# Nanobody mutations at a helical site on a DUF1657 protein

The target is a DUF1657 domain-containing protein from Jeotgalibacillus sp. S-D1. The site lies on its helices, where charged, polar and hydrophobic side chains sit close together. The binder is a 120-residue nanobody (VHH). All structures and binding effects are computed rather than measured, and may be mistaken.

Target sequence: MYISGLTIEVNTMKAADIRACLVNLKKVENSLADLSLKTTNIKEKKVYHDSMLTVSEVINDIKDRLIRIEETPVPSKSN

Starting nanobody: QVQLQESGGGLVQPGGSLRLSCAASGSTFNIIRVGWYRQDPGKGRELVALIAVNGIIRYAGSVKGRFTISRDNAKNTVYLEMSSLKPEDTAVYYCNAKVRVGPGTFEDFWGQGTQVTVSS

Structure prediction before any mutation:
């Protein structure tokens, strides 16, 4: 089912979309970090910080998956 | 900086149990995950178990059902409870912490390792 040239272009587009998603996730992470710093209530501060770290974990997972996508060989008949 | 101190390794018979501890100190506020890895001589480190800040846990297939990872946030300590130990579990076990050091930026910190030997 795979066409070599088309598969390479699809993988490149998928990587670009994932990188765009990472940019947005980093913006969310930064917003949560800022809320944590500005909030004076200790319990609210903890909620924002924990939420920030959860977004950080998602960013880390997506970065790892991006590495695997960029390392994936072009599909072949033995695929 | 994060410092990790492993403990609890030792010699145990097949079928036995051990509990490893990984105590974190220093700038632990930004740890996003803690994991246990193990290494045979001459080989790379392989993931055994990890626990993320959101509570998600993952295990290597070879240890699933026998090992349990857990976390005590008050003590900044992560545990690996190992049961039904087999000779192939013999390795140096390392604790790893992945830490947020900036926006979308992470560093890995490692402990010194603790030896687990499963032998008759």

Numbering is sequential along each chain, with no antibody scheme applied. Every mutation is in the nanobody and is judged against the current lead, initially the starting design.

## Trial 1

Phenylalanine 29 to tyrosine in CDR1 is paired with phenylalanine 106 to threonine in CDR3. Phe29 rests on target His49 and hydrogen-bonds to it through the backbone, while Phe106 lies against target Ser56, Ile59 and Asn60.

The variant is a better predicted binder and becomes the current lead. Tyr29 keeps the same contacts, Thr106 hydrogen-bonds to target Asn60, and nanobody Arg100 gains packing and a hydrogen bond with target Ser56. Nanobody Ile32 and Ala52 lose touch with target Asn60 and Glu57, respectively. The added polar bonds may help, but neither mutation can be credited alone.

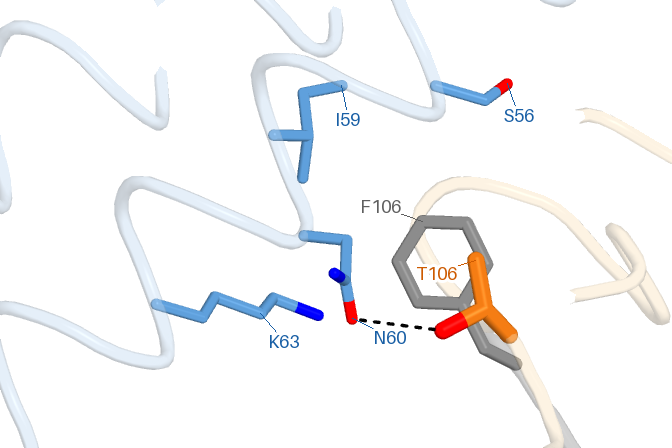
Phenylalanine 106 (gray) to threonine (orange), with target Ser56, Ile59, Asn60 and Lys63 (blue). Here and below, any dashes link polar atoms that lie close in one sampled model; a bond that most other predictions lack is treated as absent in the text.

## Trial 2

Arginine 100 to glycine and proline 103 to isoleucine both alter CDR3. Arg100 forms a salt bridge with target Glu29, lies along Met52, Leu53 and Ser56, and hydrogen-bonds to Ser56. Pro103 only grazes target Glu29 and Asn30.

The pair ranks far lower, with no reliable placement on the target. Losing arginine's charge and reach is a plausible cause, though removing proline may also loosen the loop.

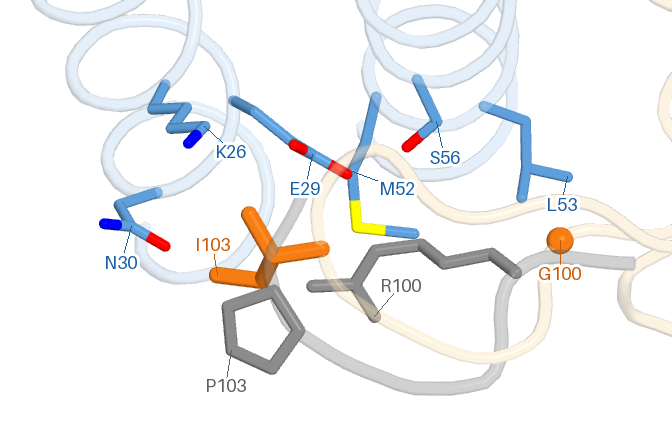
Arginine 100 to glycine and proline 103 to isoleucine, near target Glu29, Asn30, Met52, Leu53 and Ser56.

## Trial 3

Asparagine 30 to phenylalanine replaces a CDR1 residue that hydrogen-bonds to target His49.

The mutation is predicted to weaken binding greatly, and no dependable complex emerges. Phenylalanine cannot supply that side-chain bond, and its ring may be too bulky here.

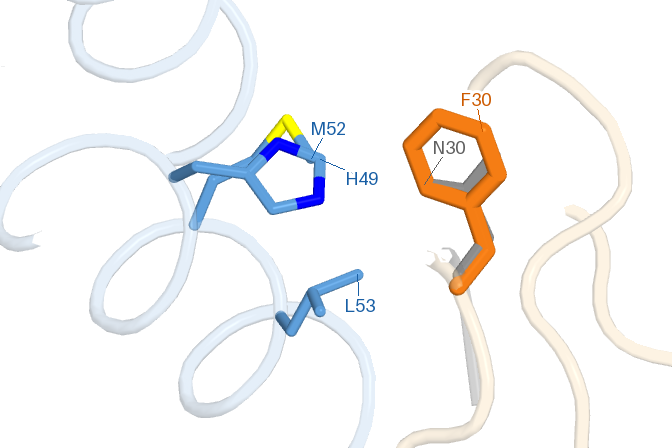
Asparagine 30 to phenylalanine, overlaid on the earlier pose, with target His49, Met52 and Leu53.

## Trial 4

Arginine 100 to lysine accompanies glycine 102 to arginine. Arg100 spans target Glu29, Met52, Leu53 and Ser56, whereas Gly102 just brushes Glu29.

The result is a poorer predicted binder. Lys100 lies against target Glu29, Met52 and Leu53 but lacks the salt bridge and the Ser56 contacts, and Arg102 finds no lasting partner. New contacts from nanobody Tyr29 and Val53, to target His49 and Asp50 respectively, do not compensate. Positive charge alone seems insufficient, although either mutation could be responsible.

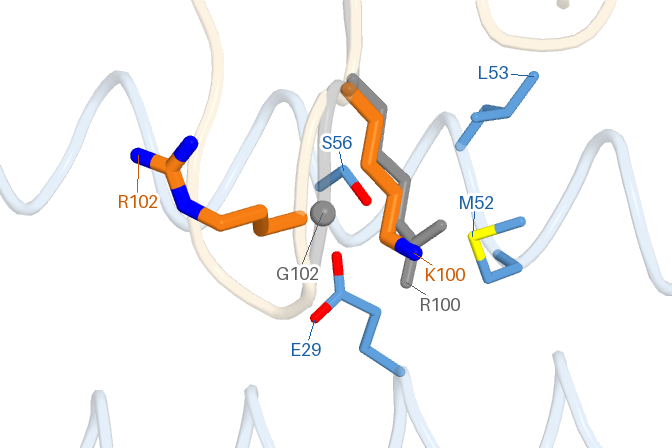
Arginine 100 to lysine and glycine 102 to arginine, with target Glu29, Met52, Leu53 and Ser56.

## Trial 5

Valine 53 to serine in CDR2 is combined with glycine 104 to proline in CDR3. Val53 sits against target Leu53, and the Gly104 backbone hydrogen-bonds to target Glu29 and Lys63.

This variant ranks much lower, and its position on the target is uncertain. Proline has no backbone NH to donate and restricts loop shape, while serine offers less hydrophobic surface. Either effect could account for the loss.

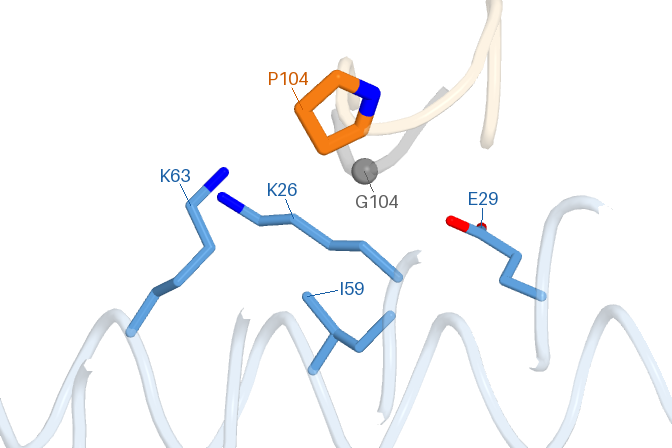
Glycine 104 to proline, with target Lys26, Glu29, Ile59 and Lys63.

## Trial 6

Arginine 100 to histidine changes the side chain that pairs with target Glu29 and contacts Met52, Leu53 and Ser56.

Predicted binding is essentially unchanged, and the current lead keeps arginine. His100 lies against the same target residues and hydrogen-bonds to Glu29 and Ser56. A salt bridge thus appears dispensable if the side chain both covers the patch and bonds to its polar edges.

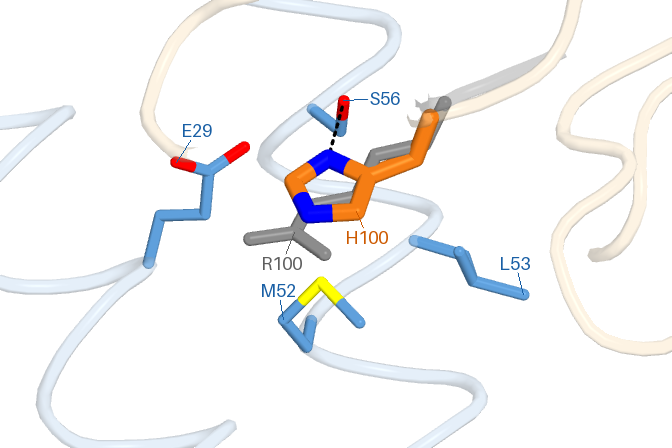
Arginine 100 to histidine, with target Glu29, Met52, Leu53 and Ser56.

## Trial 7

Isoleucine 31 to asparagine alters a CDR1 residue with only a glancing contact to target Leu53.

The variant is a far poorer predicted binder, with no well-defined pose. The interface contacts do not explain this. Ile31 may instead support the shape of its own loop.

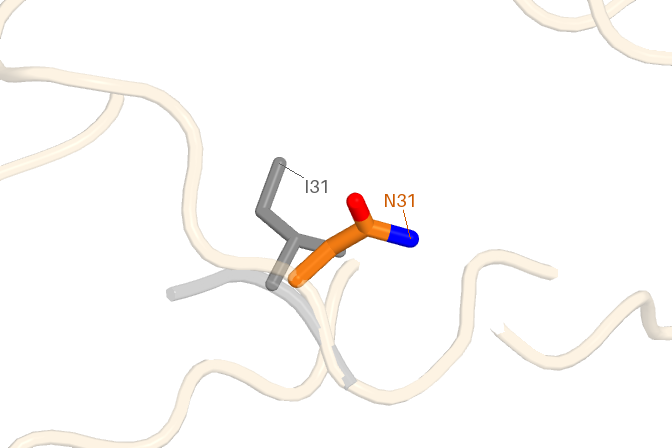
Isoleucine 31 to asparagine, overlaid on the earlier pose, with no target residue near enough to draw.

## Trial 8

Asparagine 54 to phenylalanine in CDR2 comes with threonine 106 to leucine. Asn54 lightly touches target Thr54, and Thr106 hydrogen-bonds to target Asn60.

Together they are predicted to weaken binding sharply, leaving no credible docked arrangement. Leucine cannot make threonine's bond, but the starting design docks with phenylalanine at 106, so the new ring at 54 may matter too.

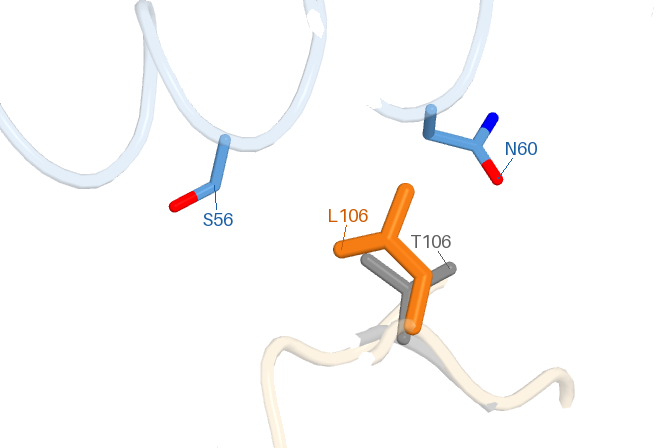
Threonine 106 to leucine, overlaid on the earlier pose, with target Ser56 and Asn60.

## Trial 9

Arginine 100 to tyrosine puts an aromatic side chain in place of the one bridging target Glu29 and the Met52, Leu53 and Ser56 patch.

The design is predicted to bind more weakly. Tyr100 covers the patch but bonds to neither Glu29 nor Ser56, and neighboring contacts rearrange. Set beside histidine, this suggests that packing needs a polar anchor to match arginine.

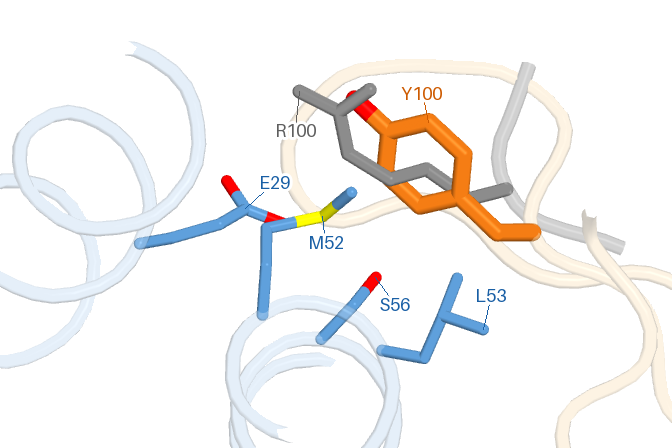
Arginine 100 to tyrosine, with target Glu29, Met52, Leu53 and Ser56.

## Trial 10

Valine 53 to tyrosine enlarges the CDR2 residue resting on target Leu53.

The variant ranks lower. Tyr53 keeps that contact and adds packing and a hydrogen bond with target Asp50. However, nanobody Asn30 loses its bond to target His49, and Arg100 leaves target Ser56. The long side chain may win its local contacts by displacing the other loops.

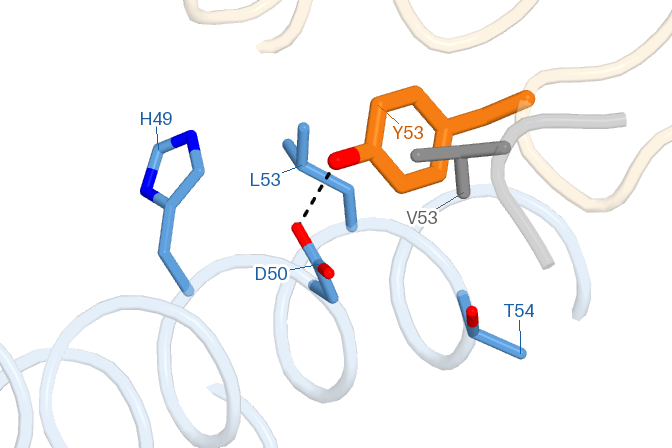
Valine 53 to tyrosine, with target His49, Asp50, Leu53 and Thr54.

## Trial 11

Arginine 100 to serine shortens the side chain that reaches target Glu29, Met52, Leu53 and Ser56.

This is a much poorer predicted binder. Ser100 scarcely reaches those residues, nanobody Thr106 loses its bond to target Asn60, and nanobody Arg33 trades target Asp61 for Asp64. A polar group apparently achieves little here without sufficient length.

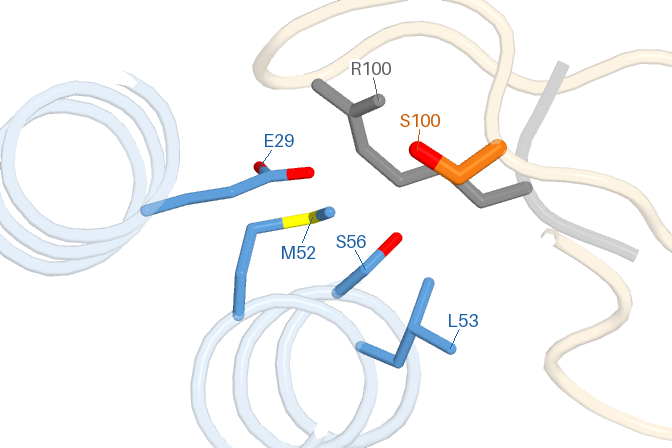
Arginine 100 to serine, with target Glu29, Met52, Leu53 and Ser56.

## Trial 12

Asparagine 30 to glutamate is made alongside arginine 100 to proline. Asn30 bonds to target His49, while Arg100 engages target Glu29 and the patch around Leu53.

The combination ranks far lower and cannot be placed with confidence. Glutamate brings negative charge toward an acidic surface, and proline lacks arginine's reach. Both positions are sensitive to single mutations, so both may contribute.

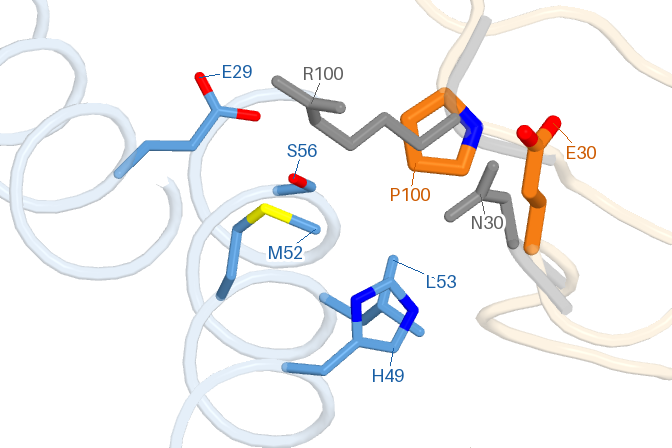
Asparagine 30 to glutamate and arginine 100 to proline, overlaid on the earlier pose, with target Glu29, His49, Met52, Leu53 and Ser56.

## Trial 13

Asparagine 30 to leucine and arginine 33 to glycine both fall in CDR1. Asn30 hydrogen-bonds to target His49. Arg33 lies against target Glu57 and forms salt bridges with it and Asp61.

The variant is predicted to bind far more weakly, with no settled binding mode. Neither replacement can make the polar side-chain contacts of its predecessor, which probably leaves CDR1 poorly anchored. Their separate effects are unresolved.

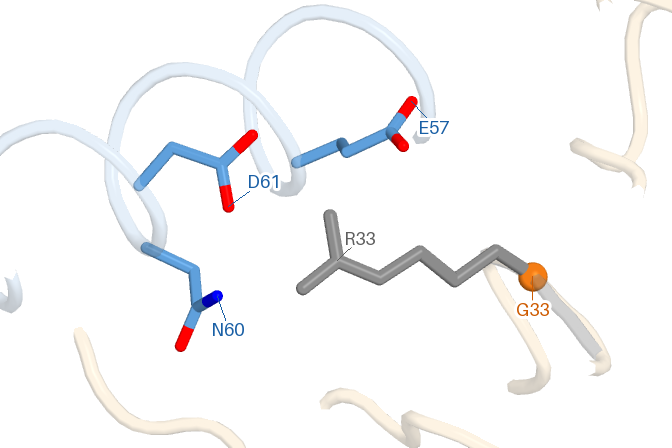
Arginine 33 to glycine, overlaid on the earlier pose, with target Glu57, Asn60 and Asp61.

## Trial 14

Valine 53 to histidine introduces a polar ring where CDR2 meets target Leu53.

The mutation is predicted to strengthen binding and is carried into the current lead. His53 packs against target Leu53 and Asp50 and hydrogen-bonds to Asp50. Tyrosine reaches the same partners, but histidine preserves the bond from nanobody Asn30 to target His49. Its smaller ring probably fits with less disturbance.

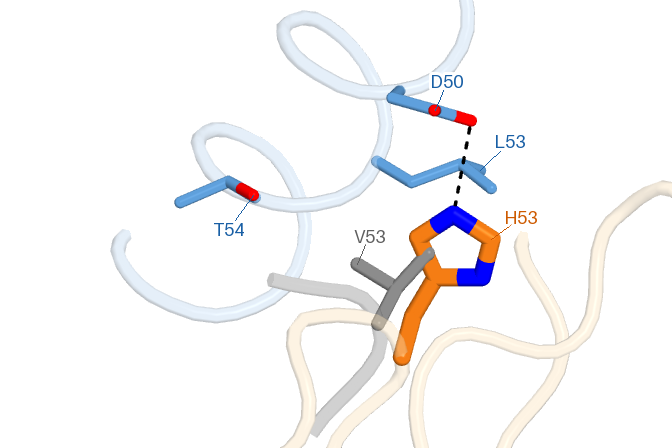
Valine 53 to histidine, with target Asp50, Leu53 and Thr54.

## Trial 15

Arginine 100 to glycine is now made alone. In the current lead, Arg100 forms a salt bridge with target Glu29 and lies across Glu29, Met52, Leu53 and Ser56.

The design ranks much lower. Gly100 holds no persistent contact, and nanobody Thr106 loses its bond to target Asn60. New salt bridges from nanobody Arg33 and Arg58, to target Asp64 and Asp61 respectively, do not make up the deficit. As with serine, leaving this patch uncovered appears costly.

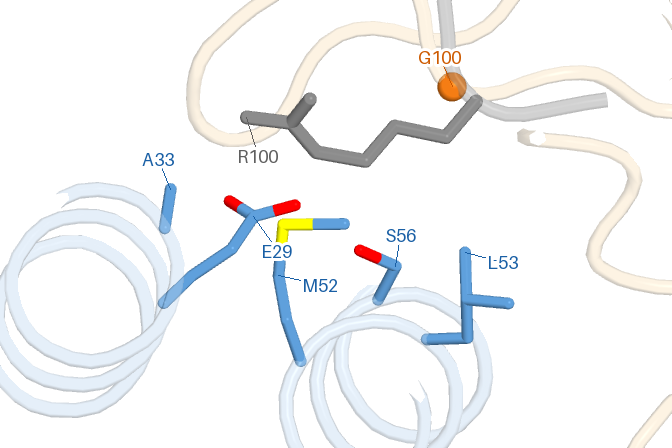
Arginine 100 to glycine, with target Glu29, Ala33, Met52, Leu53 and Ser56.

## Trial 16

Proline 103 to threonine and glycine 104 to serine change adjacent CDR3 residues. Pro103 skims target Glu29 and Asn30, and the Gly104 backbone bonds to target Glu29 and Lys63.

The pair gives a poorer predicted binder. Thr103 hydrogen-bonds to target Asn30, and Ser104 keeps the backbone bonds while adding a hydrogen bond to Glu29 and contact with target Lys26. Nanobody Arg100 stops packing against Glu29. The contacts do not readily explain the decline, which may reflect a loop shape that favors proline and glycine.

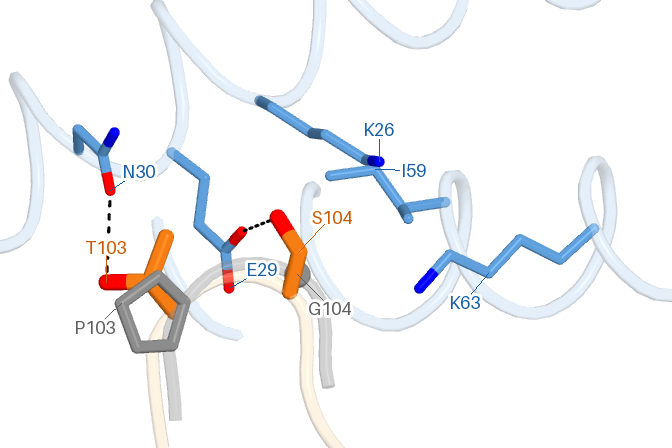
Proline 103 to threonine and glycine 104 to serine, with target Lys26, Glu29, Asn30 and Lys63.

## Trial 17

Arginine 33 to serine is joined by arginine 100 to leucine. Arg33 pairs with target Glu57 and Asp61, while Arg100 pairs with target Glu29 and covers the patch beside it.

These mutations are predicted to weaken binding severely, and no trustworthy pose results. Removing positive charge from both loops probably spoils the match to this acidic surface, though the share of each is unknown.

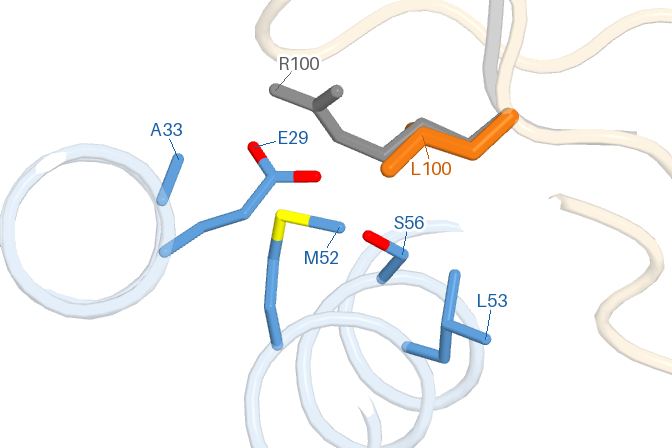
Arginine 100 to leucine, overlaid on the earlier pose, with target Glu29, Ala33, Met52, Leu53 and Ser56.

## Trial 18

Asparagine 30 to leucine is combined with glycine 104 to aspartate. Asn30 bonds to target His49, and Gly104 uses its backbone to bond to target Glu29 and Lys63.

The variant is a far poorer predicted binder, and its docking is unresolved. Aspartate may be repelled by target Glu29 or strain the loop, but leucine's inability to bond to His49 could be enough.

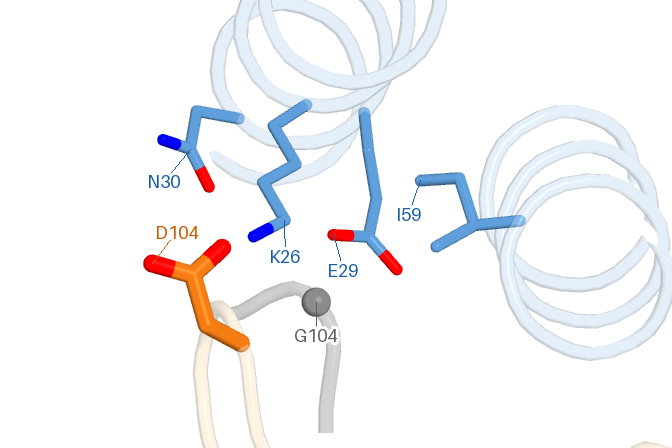
Glycine 104 to aspartate, with target Lys26, Glu29, Asn30 and Ile59.

## Trial 19

Tyrosine 29 to phenylalanine and histidine 53 to valine restore two starting residues. In the current lead, Tyr29 rests on target His49 and hydrogen-bonds to it through both backbone and side chain. His53 bonds to target Asp50 and packs against it and Leu53.

The design is predicted to bind much more weakly. The nanobody shifts, and neither Phe29 nor Val53 keeps a stable contact. The lost polar groups probably help fix its position, and Thr106, the only mutation left, seems unable to hold the pose without them.

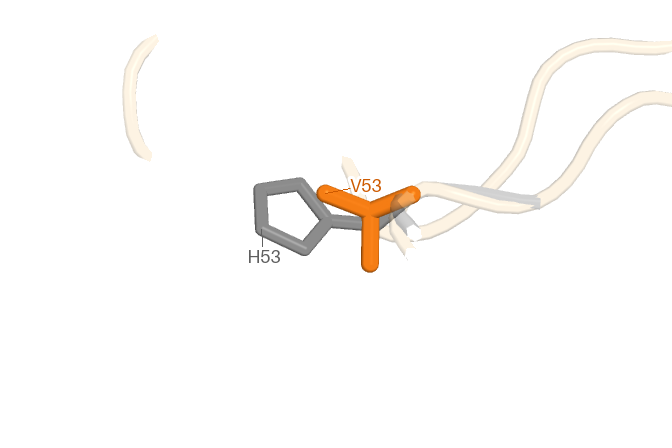
Histidine 53 to valine, with the earlier nanobody overlaid on the new pose and no target residue near enough to draw.

## The final design and what the target favors

The best design is that of trial 14, carrying phenylalanine 29 to tyrosine, valine 53 to histidine and phenylalanine 106 to threonine. It ranks far higher than the starting nanobody, and its modelled interface is moderately confident.

Final nanobody: QVQLQESGGGLVQPGGSLRLSCAASGSTYNIIRVGWYRQDPGKGRELVALIAHNGIIRYAGSVKGRFTISRDNAKNTVYLEMSSLKPEDTAVYYCNAKVRVGPGTTEDFWGQGTQVTVSS

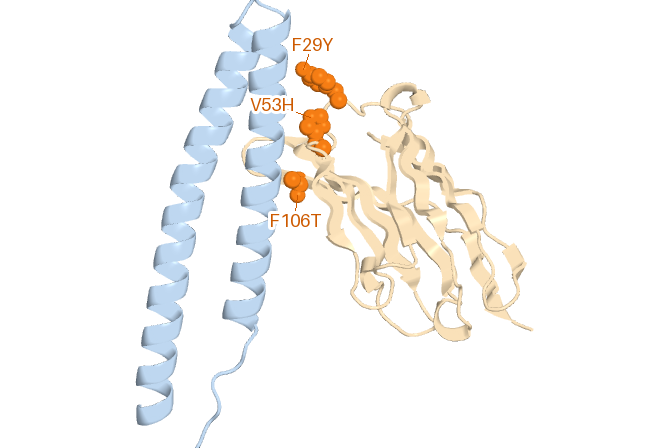
The final complex, with the target pale blue, the nanobody pale orange and side chains that differ from the start as orange spheres.

The predictions favor side chains that combine packing with a polar bond. Nanobody position 100 needs to cover target Met52, Leu53 and Ser56 while bonding to Glu29, which arginine and histidine do about equally well. At nanobody position 53, histidine reaches target Asp50 and Leu53 and outperforms both valine and tyrosine.

In CDR1, the favored design holds target His49 with Tyr29 and Asn30, lays Ile32 across target Leu53, Ser56 and Glu57, and pairs Arg33 with target Glu57 and Asp61. In CDR3, Lys98 and Thr106 meet target Asn60, and the Gly104 backbone bonds to target Glu29 and Lys63. Ile32 and Lys98 are never varied, and the evidence for nanobody positions 29, 33, 104 and 106 comes from paired mutations.

The predictions disfavor short side chains at nanobody position 100, phenylalanine at 30 and asparagine at 31. Less certainly, they argue against adding acidic residues or replacing Pro103 and Gly104. An extra hydrogen bond appears worthwhile only when the loops keep their shape and their main anchors on the target.